Student: The target is a DUF4259 domain-containing protein: MGAWGVDTFDNDTACDWAASLEDYEDLSLVTSALQTAIDESEDYLNADVASAALAACEVIARLHGRFGARNSYTESVDEWVRAHPLVPDDSIVALALEAIDAVLGKHSELRQLWEEGDGNAAAWKQSVESLRRRVSG

The starting antibody Fv, numbered sequentially along its heavy (H:) and light (L:) chains, is: VH: QVQLVQSGAEVKKPGASVKVSCKASGYTFTKYAMHWVRQAPGQGLEWVGWIYPKNGVTFYAQKFRGRVTMTRDTSISTAYMELSRLRSDDTAVYYCARQRPRRSGGAFDYWGRGTLVTVSS VL: QAVLTQPPSVSGAPGQRVTISCTGSSSKIISRISVHWYQQLPGTAPKLLIYGNNERPSGVPDRFSGSKSGTSASLAITGLQAEDEADYYCQSDYFLLSANVFGGGTQLTVL

Backbone model:
């Protein structure tokens, strides 16, 4: 398992999470992924948990019509969003922004792995900050 | 000392609802997810769902979606699980369990003693 | 639906070593998740025995150990004692679905 790019769905974890979303008609899987990341951020935020939280944030952004990259890896999420035109309320948006803070925070394994990697940390952070803007509107 | 004290045994008829309580003490109630797990007589453990007490976010096992509601009252550090449209196969001991922070593994480190719910016609 | 499979029973004589396996229904379940183990004595609530695949809480003897490899996790008990006779459950926190799954349980008999 690994990442092939810096965007949210450029890894197996995000794509596997997105496949699981197909079993749900509401935002419960989205809010659970966000809450789990926030809870872990108190001590040690696992990189796969962080990746799923970013995928959940993408659902929120795309429900608002603010898409990032669109390609074969985003196809299942983009179709889910089309089929379920839910309107995330302010509390869900706040939860997503808190999860992004956790992913960028000091206990984040995902952030640490990018910072220790092959010089793509800045591009990854820019991708996450773009997502934050798309979540907040 | 962390303690989870559950409400007493219940006897219900099919079609009724039951609400089980779990009062927490000895820790900051709003900082830890609370899980519900049931065990039918002679059977294994079955996860029902969780609630995060600070904001009320819940997630339920697919089997129970539409029949279970988890709530909490943070002023009295108490979590609740309500199960509706009861059937005889809902007869079980229902446990609340606290989830530890995931850095050390998100295991359930403290459990209530369980509440027996009996559904009989 | 995720399923964790355990043998329904295992047995051993005092002083011996036993192992209890926990295997996911798909290859992705165990490889991505932490596995926890619980001991349940008759008539009592479960008690946390091993967390995070291989960590012991304070008060759990070091003759209990956990491991995870590929699609399987294992609980080992060495120096088996009569008091170890109990039901043992593996559990995953299966974070991709934000769900928790218990294995079916293993009844350990000390001969």
């Amino acid at each position: 398992m690994g990442a092939w790019g810096v965007d949210t769905f450029d890894n197996d974890t995000a794509c596997d999470w997105a496949a699981s979303l197909e079993d749900y008609e509401d935002l419960s899987l989205v809010t659970s992924a966000l809450q789990t990341a926030i809870d872990e951020s108190e001590d040690y935020l696992n990189a796969d948990v962080a990746s799923a939280a970013l995928a959940a944030c993408e659902v929120i952004a795309r429900l608002h019509g603010r898409f990032g990259a669109r390609n074969s890896y985003t196809e299942s999420v983009d179709e889910w969003v089309r089929a379920h035109p839910l309107v995330p309320d302010d509390s869900i948006v706040a939860l997503a922004l808190e999860a992004i803070d956790a992913v960028l925070g000091k206990h984040s394994e995902l952030r640490q792995l990018w910072e220790e990697g092959d010089g793509n940390a800045a591009a990854w952070k820019q991708s996450v900050e773009s997502l934050r803007r798309r979540v907040s509107g | 000392q962390v303690q989870l004290v559950q409400s007493g045994a219940e006897v219900k008829k099919p079609g009724a609802s039951v609400k089980v309580s779990c009062k927490a003490s000895g820790y900051t109630f709003t900082k830890y997810a609370m899980h519900w797990v049931r065990q039918a007589p002679g059977q294994g453990l079955e996860w029902v769902g969780w609630i995060y007490p600070k904001n009320g976010v819940t997630f339920y096992a697919q089997k129970f979606r539409g029949r279970v509601t988890m709530t909490r009252d943070t002023s009295i550090s108490t979590a609740y699980m309500e199960l509706s449209r009861l059937r005889s196969d809902d007869t079980a001991v229902y446990y609340c369990a606290r989830q530890r922070p995931r850095r050390s593994g998100g295991a359930f480190d403290y459990w209530g003693r369980g509440t027996l719910v009996t559904v009989s016609s | 639906q995720a399923v964790l499979t355990q043998p329904p029973s295992v047995s051993g004589a005092p002083g011996q070593r036993v192992t209890i396996s926990c295997t996911g229904s798909s290859s992705k379940i165990i490889s991505r998740i932490s596995v926890h183990w619980y001991q349940q004595l008759p008539g009592t609530a479960p008690k946390l025995l091993i967390y995070g695949n291989n960590e012991r809480p304070s008060g759990v003897p070091d003759r209990f150990s956990g491991s995870k490899s590929g699609t399987s996790a294992s609980l080992a008990i060495t120096g088996l004692q009569a008091e170890d006779e109990a039901d043992y459950y593996c559990q995953s926190d299966y974070f991709l679905l934000s769900a928790n799954v218990f294995g079916g349980g293993t009844q350990l008999t000390v001969l």

Tutor: All structures and binding effects here are computed rather than measured.

Student: Imagine a version differing only by H:P101R. How would its affinity compare?

Tutor: It is predicted to be higher, and this becomes the parent for the next step. The proline, in CDR-H3, has no stable target contact. Arginine's long, positive side chain forms salt bridges with the target's D39, E42 and D43 and hydrogen-bonds to the D39 backbone. Matching that acidic patch probably explains the gain.

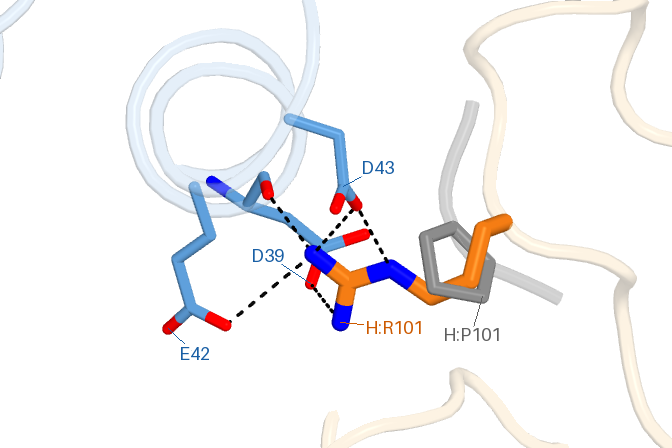
H:P101R is shown with target D39, E42 and D43, with the old side chain gray, the new one orange and target residues blue. Dashes in these pictures mark polar contacts in a single prediction; some don't hold up in repeat predictions, and the text doesn't count them.

Student: Does H:K31N + H:R102N + L:R32S + L:L96D raise binding?

Tutor: No, predicted binding falls sharply. In the parent, H:R102 pairs with target E40, while L:R32 in CDR-L1 pairs with target D16 and D48 and hydrogen-bonds to T13. H:K31 and L:L96 only graze the target. The variant cannot be placed reliably, but removing positive charges and adding a negative one plausibly suits this acidic surface poorly.

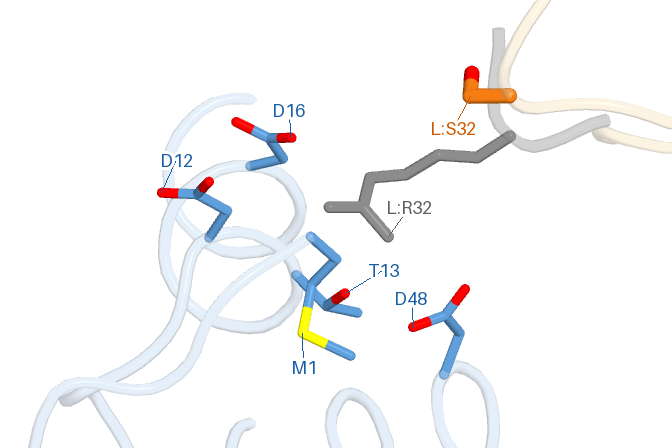
L:R32S is overlaid on the parent's pose near target D12, T13, D16 and D48.

Student: What affinity change is expected for L:F95P?

Tutor: None to speak of, so the parent stays. In CDR-L3, phenylalanine rests against target D48 and V49, while proline keeps only V49. The aromatic ring seems dispensable here.

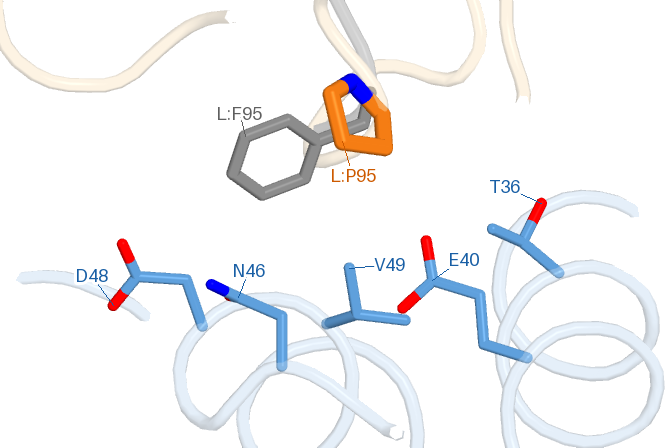
L:F95P is shown with target N46, D48 and V49.

Student: Suppose only L:R32I differs. How does affinity compare?

Tutor: It is modelled as lower. Nonpolar isoleucine cannot reproduce arginine's bonds to target T13, D16 and D48. H:R101 also loses target D39 and D43, so the effect may spread across the interface.

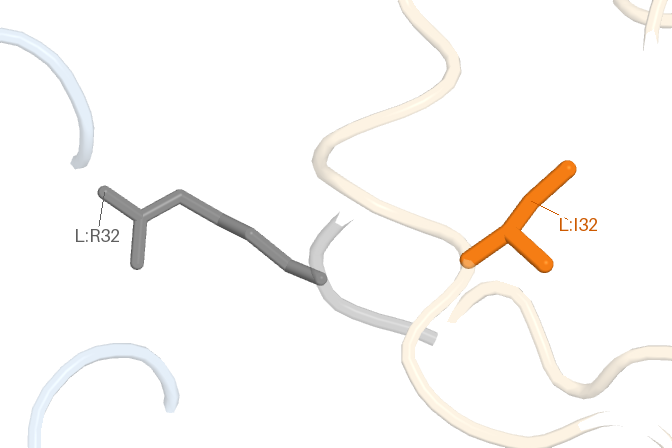
L:R32I is shown with the parent overlaid on the new pose and no target residue close enough to draw.

Student: Does L:A99I raise binding?

Tutor: No, predicted binding is flat, and the change is dropped. Alanine has no lasting contact, and the larger isoleucine merely brushes target Y24, probably burying little extra surface.

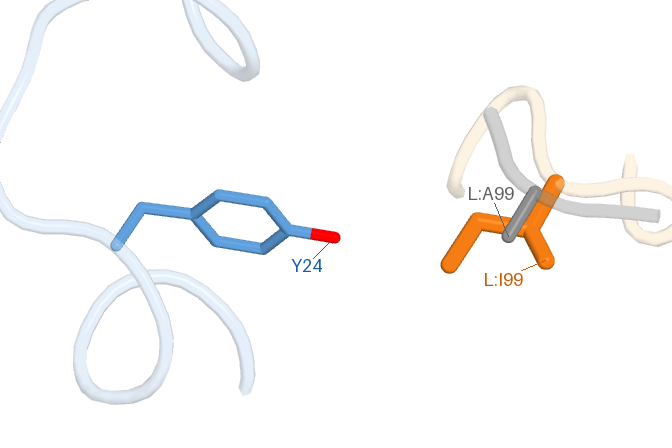
L:A99I is shown with target Y24.

Student: What is expected from H:K31S + H:V57I + L:R32K + L:S98A?

Tutor: Little change in predicted affinity, so the parent stays. H:31 loses faint contacts, H:57 shifts from target T31 and Q35 to target L95, and L:98 remains marginal. Lysine at L:32 loses arginine's salt bridges but retains its charge, which may be why it is tolerated here while isoleucine is not.

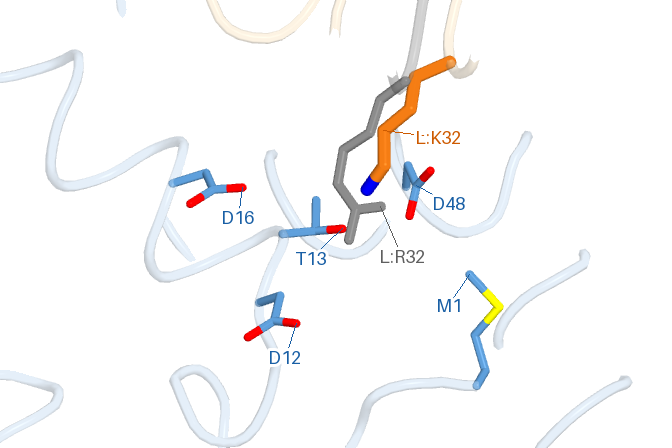
L:R32K is shown with target T13, D16 and D48.

Student: Imagine the parent with H:K31Y + H:W50N + H:F59Y + L:R32H. How does it compare?

Tutor: Predicted affinity is far lower, with no dependable pose. In the parent's CDR-H2, H:W50 lies against target S32, and H:F59 against Y24, S28, L29 and S32. Disturbing this aromatic packing along with the L:R32 salt bridges could be costly, though no single change can be blamed.

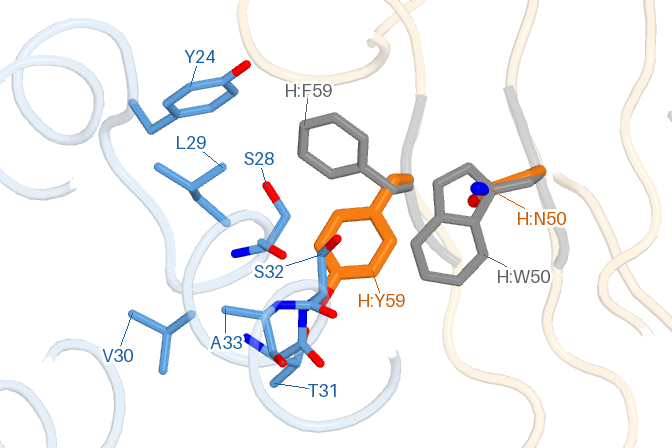
H:F59Y + H:W50N is overlaid on the parent's pose near target Y24, S28, L29 and S32.

Student: Say whether H:V57T + H:R103K + L:R32V + L:F95L raises binding.

Tutor: It doesn't; computed binding drops steeply. In the parent, H:V57 meets target T31 and Q35, H:R103 skims Y44, and L:F95 covers D48 and V49. The new contacts are too uncertain to read. Losing the L:32 charge is a suspect, given the isoleucine result.

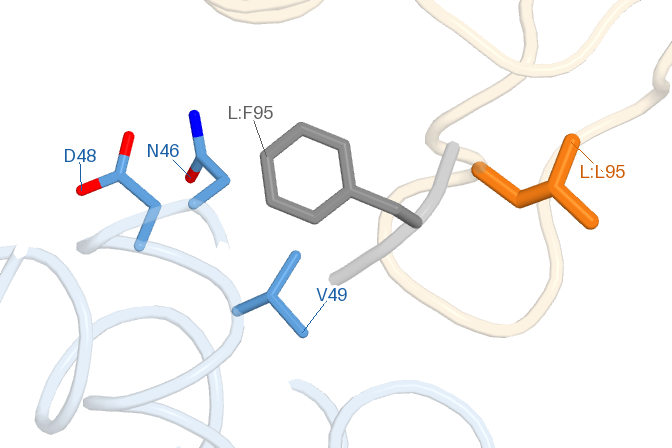
L:F95L is overlaid on the parent's pose near target N46, D48 and V49.

Student: What is the expected affinity change for H:Y52T + H:F59M + H:R102Y + L:R32L?

Tutor: A large decrease, again without a trustworthy pose. The H:Y52 ring that lies against target Q35 and D39 is gone, as are the H:F59 ring and the arginines facing target E40, D16 and D48. Both packing and charge matching probably suffer.

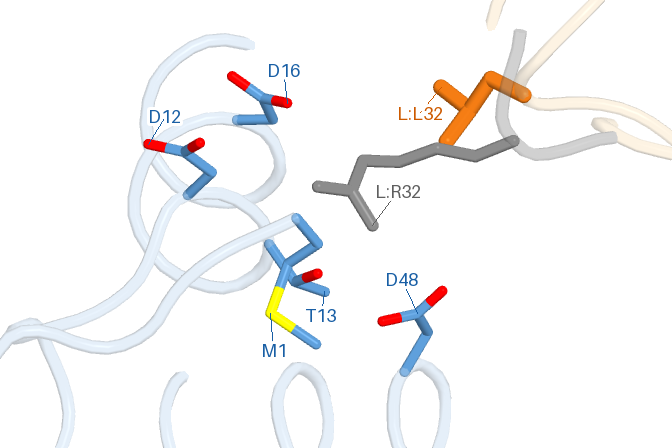
L:R32L is overlaid on the parent's pose near target T13, D16 and D48.

Student: How would a version with L:I30M + L:F95P + L:L96V compare?

Tutor: Its predicted affinity is far higher, making it the new parent. Leucine at L:96 only grazes target T13, W17 and L29, whereas the shorter valine nestles against T13, D48 and V49. L:P95 keeps target V49 and L:L97 gains W17, although L:R32 loses its hydrogen bond to T13. Neither residue at L:30 makes steady contact. CDR-L3 seems to fit better, but the credit belongs to the combination.

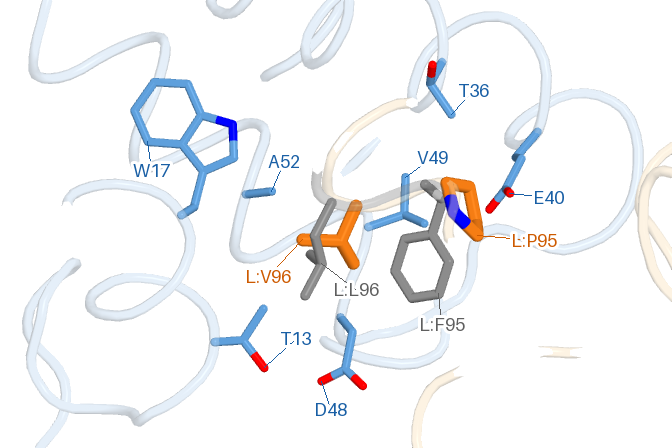
L:L96V + L:F95P is shown with target T13, W17, D48 and V49.

Student: Does L:S31G + L:P95F + L:S98G raise binding?

Tutor: No, it lowers modelled binding. Phenylalanine adds target N46 and D48, but L:V96 loses V49 and L:L97 loses W17. Glycine at L:98 gives up serine's hydrogen bond to target S32, while L:31 stays out of contact. The loop may be looser.

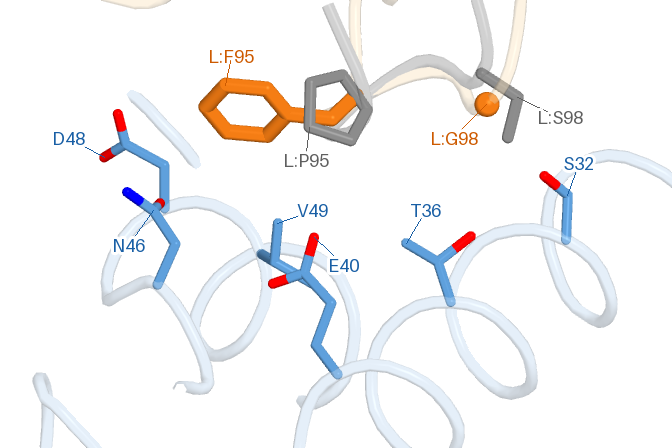
L:P95F + L:S98G is shown with target S32, N46, D48 and V49.

Student: What affinity change is expected from L:P95F alone?

Tutor: A large decrease. The ring reaches target D48 as well as V49, but L:V96 loses both. Proline may shape the loop or leave room for the valine. Since this exchange is neutral in the earlier parent, proline's advantage apparently depends on L:V96, L:M30 or both.

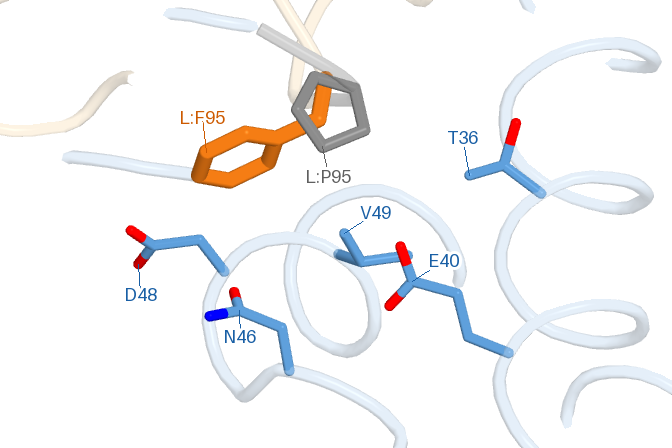
L:P95F is shown with target N46, D48 and V49.

Student: Imagine the parent with H:F59V + H:R101K + L:K28N + L:R32K. How does affinity compare?

Tutor: It is predicted to be far lower, and the pose shifts. Valine loses the broad H:F59 packing against target Y24, S28, L29 and S32, and the lysines keep none of the arginines' salt bridges. L:28 has no steady contact before or after. Retaining charge at H:101 and L:32 is apparently insufficient in this combination.

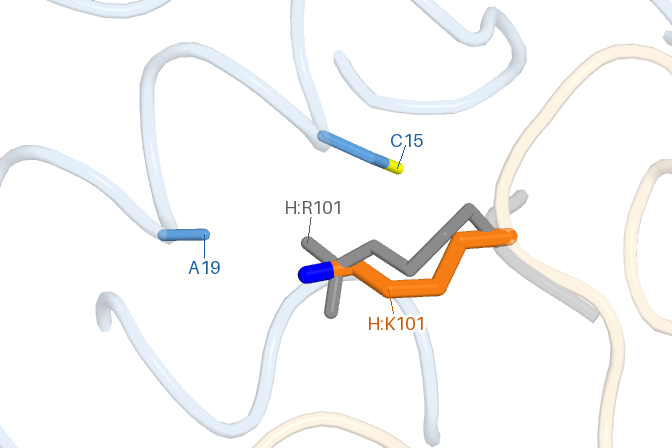
H:R101K is shown near target C15 and A19, with the parent overlaid on the new pose.

Student: Does H:W50T + L:Y94D + L:S98G + L:A99I raise binding?

Tutor: It is predicted to, and this becomes the parent. The contacts don't explain why. H:50 loses its packing against target S32 and Q35, L:98 loses its hydrogen bond, L:I99 just brushes target Y24, and L:94 has no lasting contact either way. L:R32 also lets go of target D16, and L:V96 of V49.

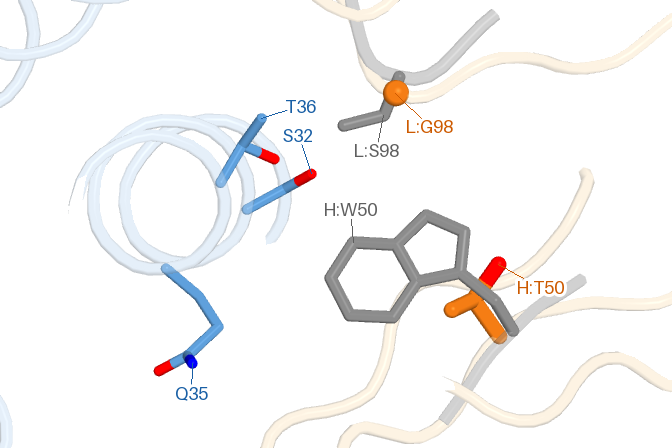
H:W50T + L:S98G is shown with target S32, Q35 and T36.

Student: What affinity change is expected for H:Y52R + H:V57W + L:V96I + L:L97H?

Tutor: A large decrease, despite new contacts. H:R52 replaces packing against target D39 with a salt bridge, H:W57 adds a hydrogen bond to T31, L:I96 adds W17 and A52, and L:H97 hydrogen-bonds to S20 and S32. However, H:R101 loses target D39, perhaps because the new arginine competes for it.

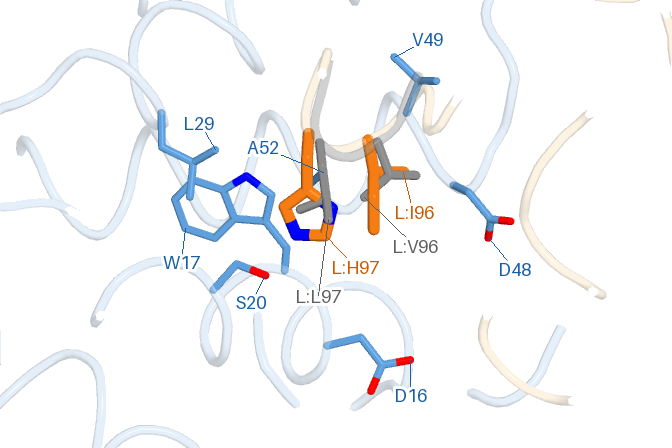
L:V96I + L:L97H is shown with target W17, S20, L29, D48 and A52.

Student: How would H:A33K + L:I33Y + L:P95F + L:I99S compare?

Tutor: Predicted affinity is lower. H:K33 newly grazes target D39 and H:K54 gains a salt bridge to E42, while L:33 stays out of contact. L:F95 keeps target V49, but L:99 leaves Y24 and L:L97 loses W17. Replacing the proline probably contributes.

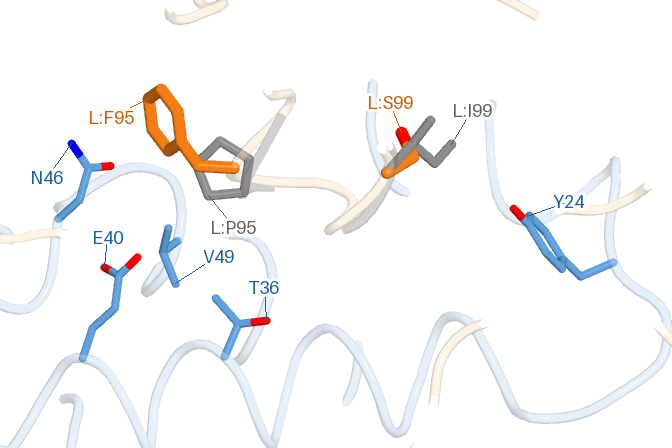
L:P95F + L:I99S is shown with target Y24, N46 and V49.

Student: Which design is best overall?

Tutor: The one carrying H:W50T + H:P101R + L:I30M + L:Y94D + L:F95P + L:L96V + L:S98G + L:A99I, which has a confidently modelled interface and far better predicted binding than the start: VH: QVQLVQSGAEVKKPGASVKVSCKASGYTFTKYAMHWVRQAPGQGLEWVGTIYPKNGVTFYAQKFRGRVTMTRDTSISTAYMELSRLRSDDTAVYYCARQRRRRSGGAFDYWGRGTLVTVSS VL: QAVLTQPPSVSGAPGQRVTISCTGSSSKIMSRISVHWYQQLPGTAPKLLIYGNNERPSGVPDRFSGSKSGTSASLAITGLQAEDEADYYCQSDDPVLGINVFGGGTQLTVL

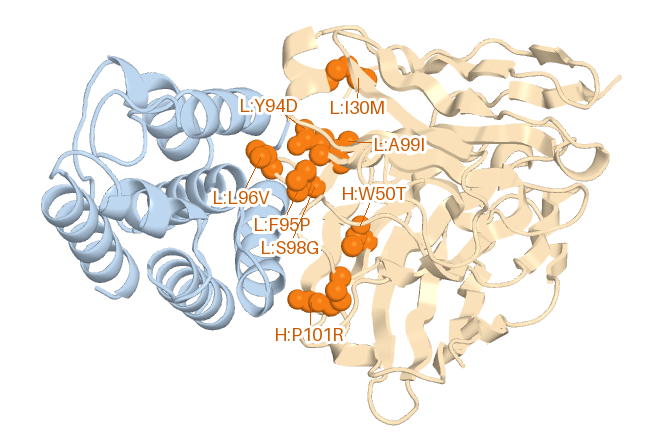
The final complex shows the target in pale blue, the binder in pale orange and side chains differing from the start as orange spheres.

Student: What does this target want from a binder?

Tutor: The predictions favor arginine at H:101 against target D39, E42 and D43, and compact L:P95 and L:V96 against V49, T13 and D48, with L:L97 beside W17 and S20. They also support keeping aromatic H:Y52 and H:F59, though neither is changed alone, and a positive side chain at L:32, though in the final model it is L:K28 that pairs with target D16. They disfavor stripping positive charge from the interface, restoring phenylalanine beside L:V96, and adding contacts at the expense of H:R101.